Engineer: The target is excisionase, with this sequence: MPQVKIKEIIYTPTGGTEEPTGGDYEHLMQRWQGLTLPTAKQFVKEMRENAEFEQYVFNPTHKLMFVDYEGFRKFWKWKQLNRYRAKKISLAEIESDKALAKRLGF

The starting design is an 80-residue minibinder: SEYMTFNISTADLEKYSDEELVEILLNEFLESDFPEEMKREFRDPMRDALLEAVRIIREMAAKFKVPPNFKFTLEMMLNQ

In silico complex, binder last:
Amino acid sequence: MPQVKIKEIIYTPTGGTEEPTGGDYEHLMQRWQGLTLPTAKQFVKEMRENAEFEQYVFNPTHKLMFVDYEGFRKFWKWKQLNRYRAKKISLAEIESDKALAKRLGF
Amino acid sequence: SEYMTFNISTADLEKYSDEELVEILLNEFLESDFPEEMKREFRDPMRDALLEAVRIIREMAAKFKVPPNFKFTLEMMLNQ
């Protein structure tokens, strides 16, 4: 039975002055030197499962994943901030206090 | 498996509706070097996949605020 499947979607600048604000796993690992594919996949999975961070992940099919770089940066920092906390501070709590957010690098 | 590649610019996304863009891209397939029997077999599946791809590309461009002057390269896999 004839089938057509989307194998890949790649985007490239054609002469623009701005970079995309997100990318797939390969671009994510290029942007964060030393980030491994298993770690990137685990972080993106955690972002999808977190109501405050799911907005930064776009996963239209099993093989296509795009993540917002600023969202990923915030998630990683948020994860480190909450690593040893019994009660986690939400992203909303951090961002409601602009001085606190700036001090923590959000 | 056989493959076909399409290019969709941000200008194309601004200029055309989903249906218009899909028909433009489908015509590129129908005018390609593929055998005529394959073009007949794959016409309807290709149209469906192109509509899905155009919708995905629009959502991606909007969600990640892809700037003007970008090109999306779409690769399709044809399986008999």

Where do they meet?

Analyst: Every structure and outcome here is a model's prediction, plausible but untested. The binder's second strand pairs backbone to backbone with the target's stretch from Q3 to T12. Alongside it, the binder's third helix covers a mostly hydrophobic surface, running from target P2 and V4 past I6 and I9 to Y11, F58 and F66.

Engineer: What does the first trial do with I56L in that helix and K71I in that strand?

Analyst: Predicted binding is about unchanged, so the start remains the running best. Leucine keeps isoleucine's contact with target P60 but loses I9 and F58. Binder position 71 still touches target T14 and holds its backbone hydrogen bond to T12.

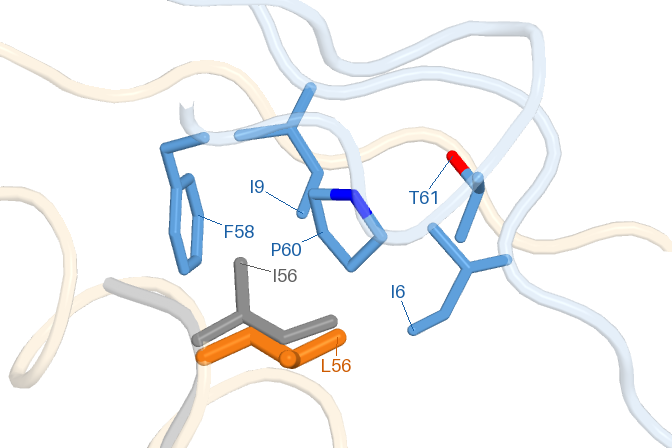
I56L, with the old side chain in gray, the new in orange, and target I6, I9, F58, P60 and T61 in blue. Only one of the repeated predictions is pictured each time, with dashes for its possible hydrogen bonds; only those that persist from model to model count as bonds in the text.

Engineer: What about F70W and E75W, both in the pairing strand?

Analyst: Together they reduce predicted binding. W70 adds target T21 to its contacts with Y11, T12 and P13. W75 removes a negative charge near target E8 and rests against that residue instead of K7. Losing the K7 side-chain contact may matter, but neither swap is isolated.

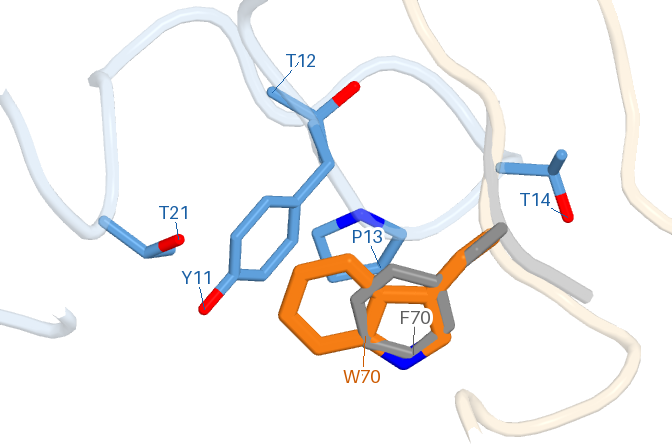
F70W near target Y11, T12, P13, T14 and T21, with the old binder overlaid on the new pose.

Engineer: And K71M alone?

Analyst: It is predicted to be strongly deleterious. The lysine bonds through its backbone to target T12 and touches T14, whereas the variant cannot be placed reliably. Since isoleucine is tolerated here in the first trial, the contacts offer no explanation.

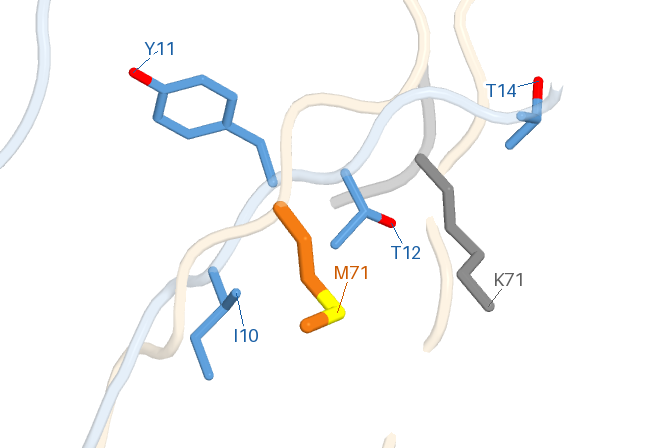
K71M overlaid on the earlier pose, beside target I10, Y11, T12 and T14.

Engineer: How do P45A in the helix and M76L in the strand fare?

Analyst: They are roughly neutral for predicted binding. Alanine gives up target P2 but keeps V4, and leucine meets V4 and I6 just as methionine does. Either hydrophobic side chain seems to suit that patch.

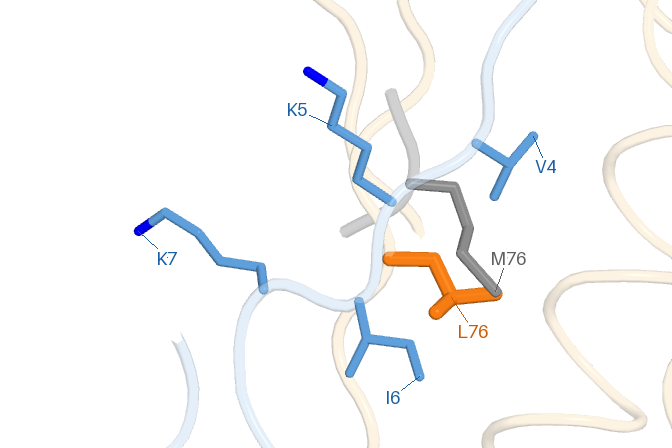
M76L beside target V4, K5, I6 and K7.

Engineer: What happens with I56R and the loop swap K65Q?

Analyst: Predicted binding is reduced. Arginine touches target I6 and I9 but leaves F58 and P60, and binder K63 loses its hydrogen bond to the target's V57 backbone. Neither residue at 65 makes lasting contact. A charge on this hydrophobic surface is a plausible cause, though the swaps are not separated.

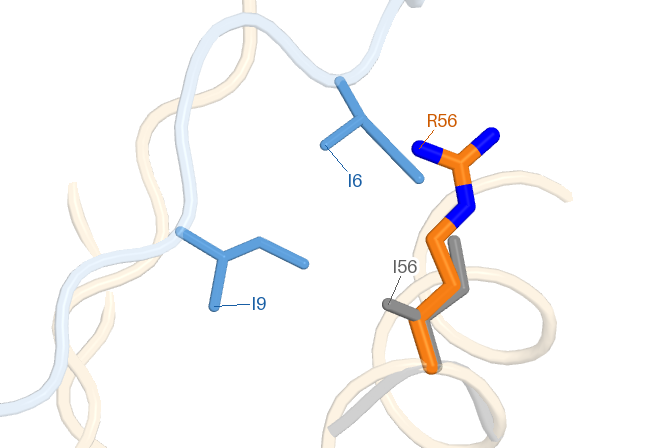
I56R near target I6 and I9, with the old binder overlaid on the new pose.

Engineer: And F64M in the helix with L78D in the strand?

Analyst: Predicted binding stays about level, although the pose moves. Position 64 trades target F58 and F66 for Y11. Where leucine only grazes target Q3 and V4, aspartate hydrogen-bonds to the M1 backbone. Binder N69 switches its backbone partner from target T14 to T12, so gains and losses may cancel.

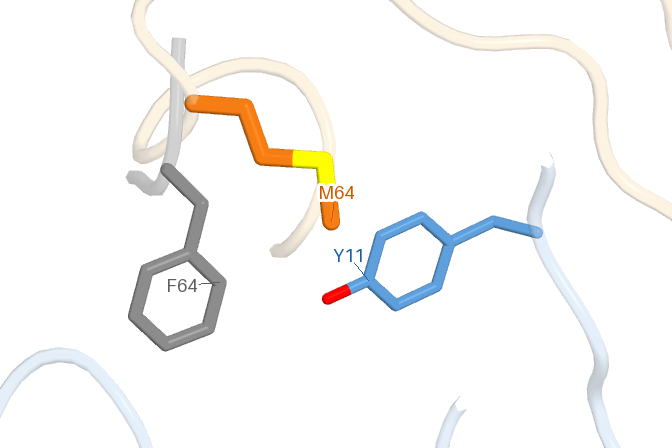
F64M near target Y11, with the old binder overlaid on the new pose.

Engineer: What does P67A do, in the loop between helix and strand?

Analyst: The swap is predicted to be neutral. Neither residue has a stable contact with the target, and proline's rigidity appears dispensable in the starting design, which is still the running best.

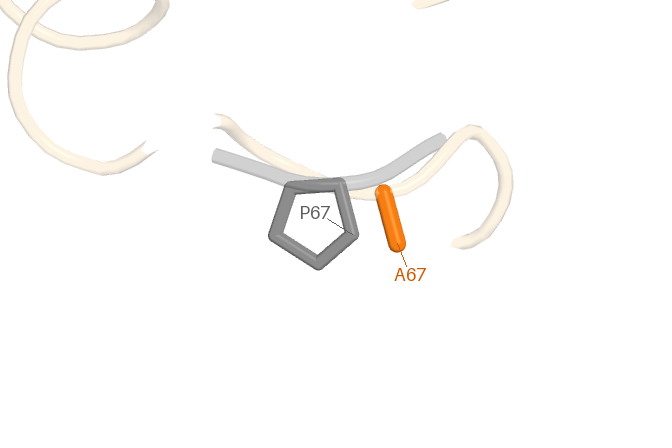
P67A, with the old binder overlaid on the new pose and no target residue near enough to draw.

Engineer: How about Y3W in the first strand and M77T in the second?

Analyst: Predicted binding is greatly improved, and both swaps enter the running best. Threonine keeps the backbone bond to target K5 and adds contact with K7. Its branched side chain favors strands, which may steady the pairing. Binder F72 also gains target I9. Position 3 has no consistent contact either way, but the credit belongs to the pair.

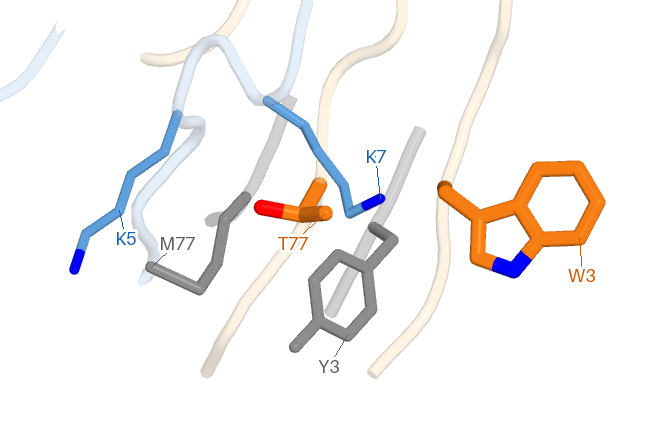
M77T and Y3W, with target K5 and K7.

Engineer: On that background, what about F42I in the helix and L78H?

Analyst: They sharply reduce predicted binding. Phenylalanine spans target P2, Q3 and V4, while isoleucine reaches only V4. Histidine makes fuller contact with target Q3 than leucine does, but binder F64 loses target V67 and D68. The missing phenylalanine ring may be part of the cost.

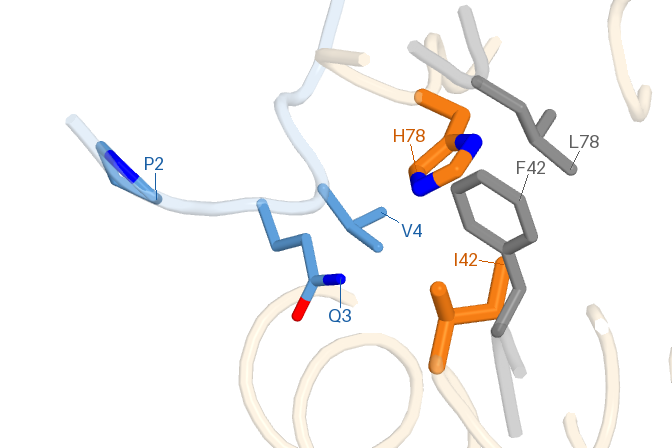
F42I and L78H beside target P2, Q3 and V4.

Engineer: And E75Y by itself?

Analyst: That is predicted to be deleterious. The backbone bonds survive, but the side chain leaves target K7 for E8 and I10. Tryptophan also leaves K7, which suggests that glutamate's attraction to this lysine outweighs its repulsion from E8.

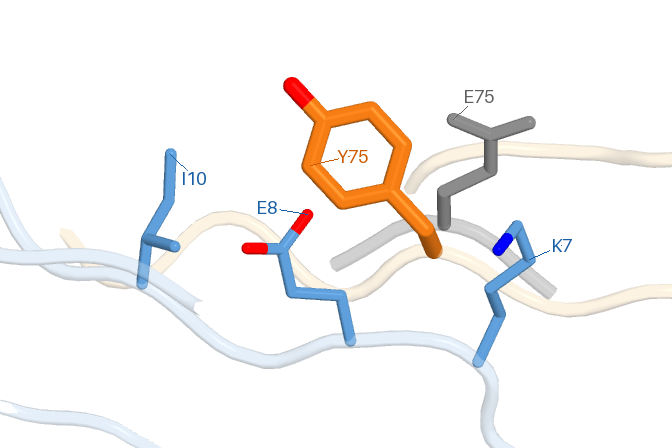
E75Y beside target K7, E8 and I10.

Engineer: What comes of reverting with W3Y while adding E41F in the helix?

Analyst: Predicted binding improves, making this the running best, with T77 retained. Glutamate only brushes target P2, whereas phenylalanine lies against it, a common arrangement for aromatic and proline rings. Binder P45 also regains target V4. Position 3 still lacks a steady contact, so F41 is the likelier contributor, though it is not tested alone.

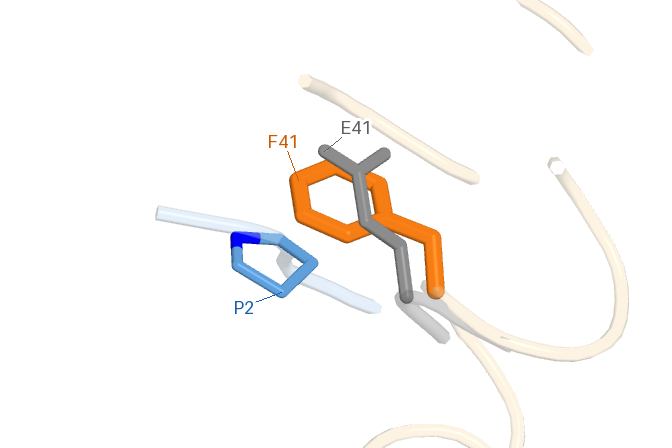
E41F beside target P2.

Engineer: What about V66F in the binder's loop?

Analyst: It is predicted to be beneficial and joins the running best. Valine touches target Y11, while the larger ring spans Y11 and P20. Binder F64 gains a backbone bond to target T21, and binder I56 trades target I9 for F58 and L64. The ring plausibly helps hold the target's loop against the binder.

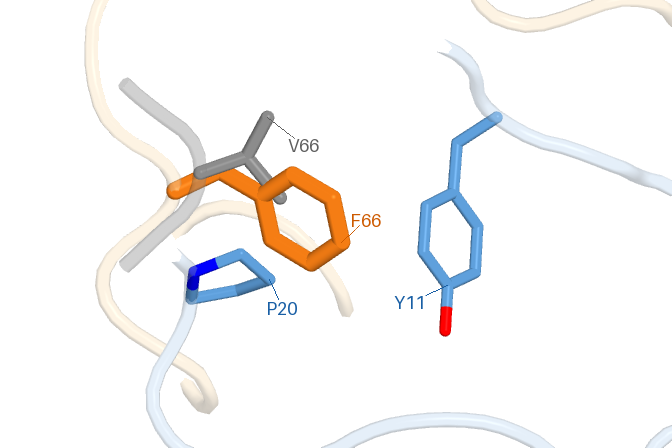
V66F near target Y11 and P20, with the old binder overlaid on the new pose.

Engineer: And F66R at the same binder position?

Analyst: Predicted binding is greatly reduced. Arginine holds neither target Y11 nor P20, the pose shifts, and the backbone bond to T21 disappears. A flexible, charged chain seems poorly matched to those two rings.

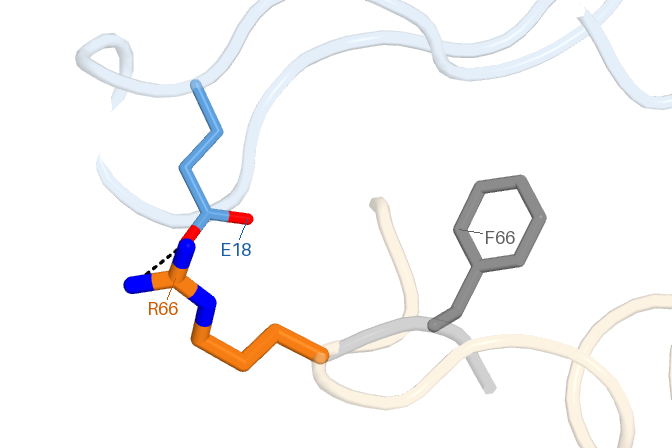
F66R near target E18, with the old binder overlaid on the new pose.

Engineer: How does F66L compare with the running best?

Analyst: It too is predicted to be strongly deleterious. Leucine keeps target P20 but misses Y11, and binder P67 loses target E18 and E19. Hydrophobicity alone appears insufficient, since valine and leucine each reach only part of what phenylalanine covers.

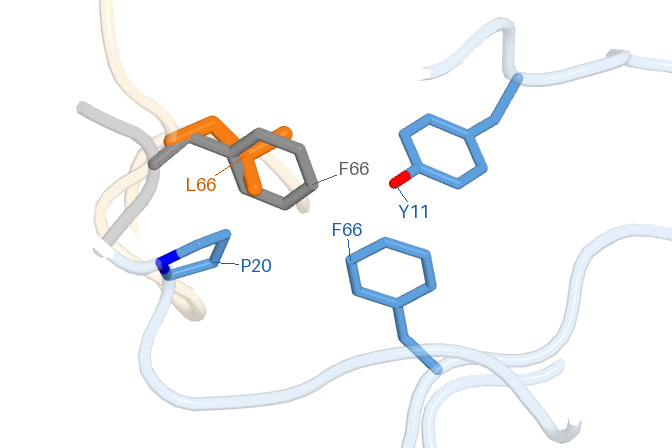
Binder F66L beside target Y11, P20 and the target's own F66.

Engineer: What about the reversion F41E with N69I in the loop?

Analyst: The pair brings a large reduction in predicted binding. Glutamate still touches target P2. Asparagine's backbone bonds to target T14 and its contact with G15 give way to isoleucine pairing with T12, and binder F64 loses its bonds to target T21. That rearrangement may be costly, but the loss of F41 could contribute too.

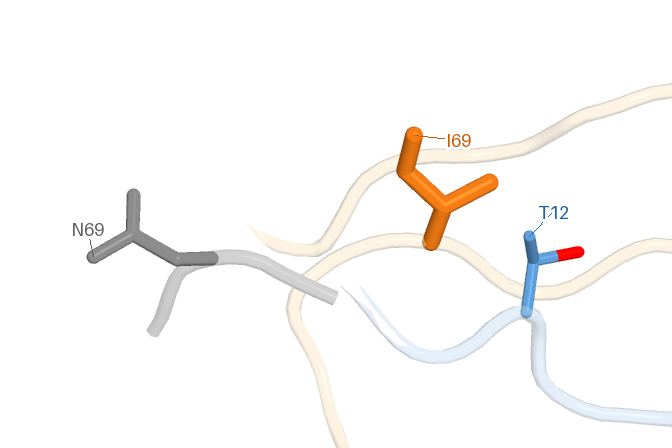
N69I near target T12, with the old binder overlaid on the new pose.

Engineer: And binder F66Y together with K71R?

Analyst: Predicted binding is again much reduced. Tyrosine still meets target Y11 and P20, and arginine keeps the backbone bond to T12. Elsewhere, binder I56, P67 and T73 lose target L64, E19 and I10, respectively. These changes hardly explain so large a drop, and either swap could be responsible.

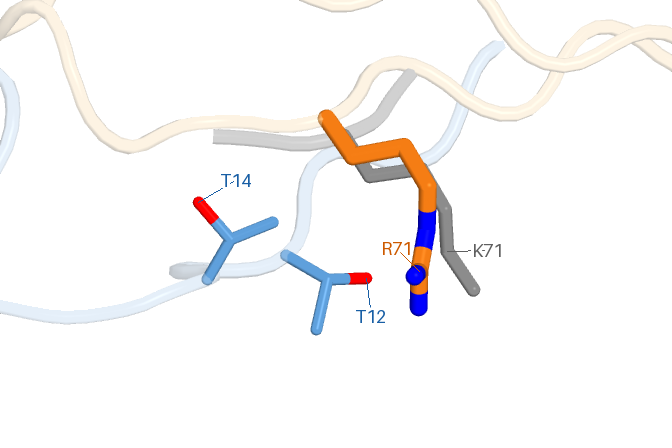
K71R beside target T12 and T14.

Engineer: What does T73W do in the pairing strand?

Analyst: It leaves predicted binding essentially unchanged, so threonine stays. Tryptophan preserves the backbone bond and side-chain contact with target I10 and adds a hydrogen bond to T12, with no evident benefit.

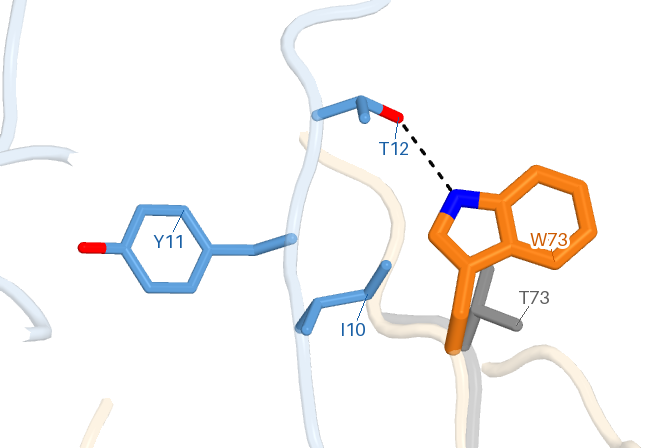
T73W beside target I10, Y11 and T12.

Engineer: Which design is best overall?

Analyst: The one carrying E41F, V66F and M77T, with a confidently modelled interface and predicted binding greatly improved over the start: SEYMTFNISTADLEKYSDEELVEILLNEFLESDFPEEMKRFFRDPMRDALLEAVRIIREMAAKFKFPPNFKFTLEMTLNQ

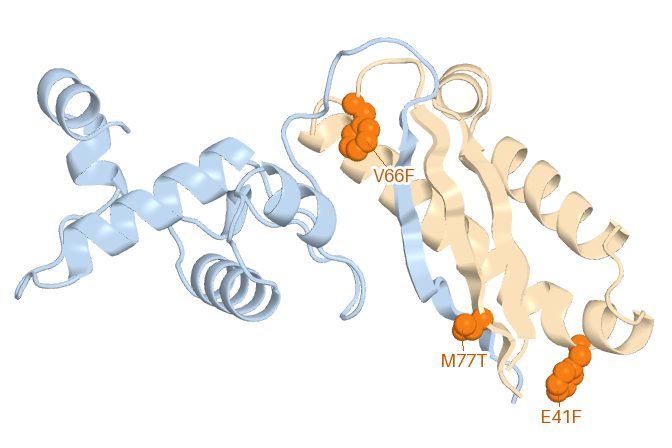
The final complex, with the target pale blue, the binder pale orange and side chains that differ from the start as orange spheres.

Engineer: So what does this target want from a binder?

Analyst: The predictions favor a strand paired along target Q3 to T12, backed by a hydrophobic helix face. On the strand, they favor binder T77 and E75 beside target K7, with which the glutamate forms a salt bridge in the final model. On the helix, they favor aromatic F41 and F42 over target P2, and nonpolar I56, M60 and F64 around target F58, though much of that evidence comes from paired swaps. The clearest preference is phenylalanine at binder 66, bridging target Y11 and P20.

They argue against arginine or smaller aliphatic residues at binder 66, aromatics at 75 and methionine at 71. Paired trials also cast doubt on I56R, F42I, N69I and F66Y with K71R, so even conservative swaps near the binder's loop deserve caution.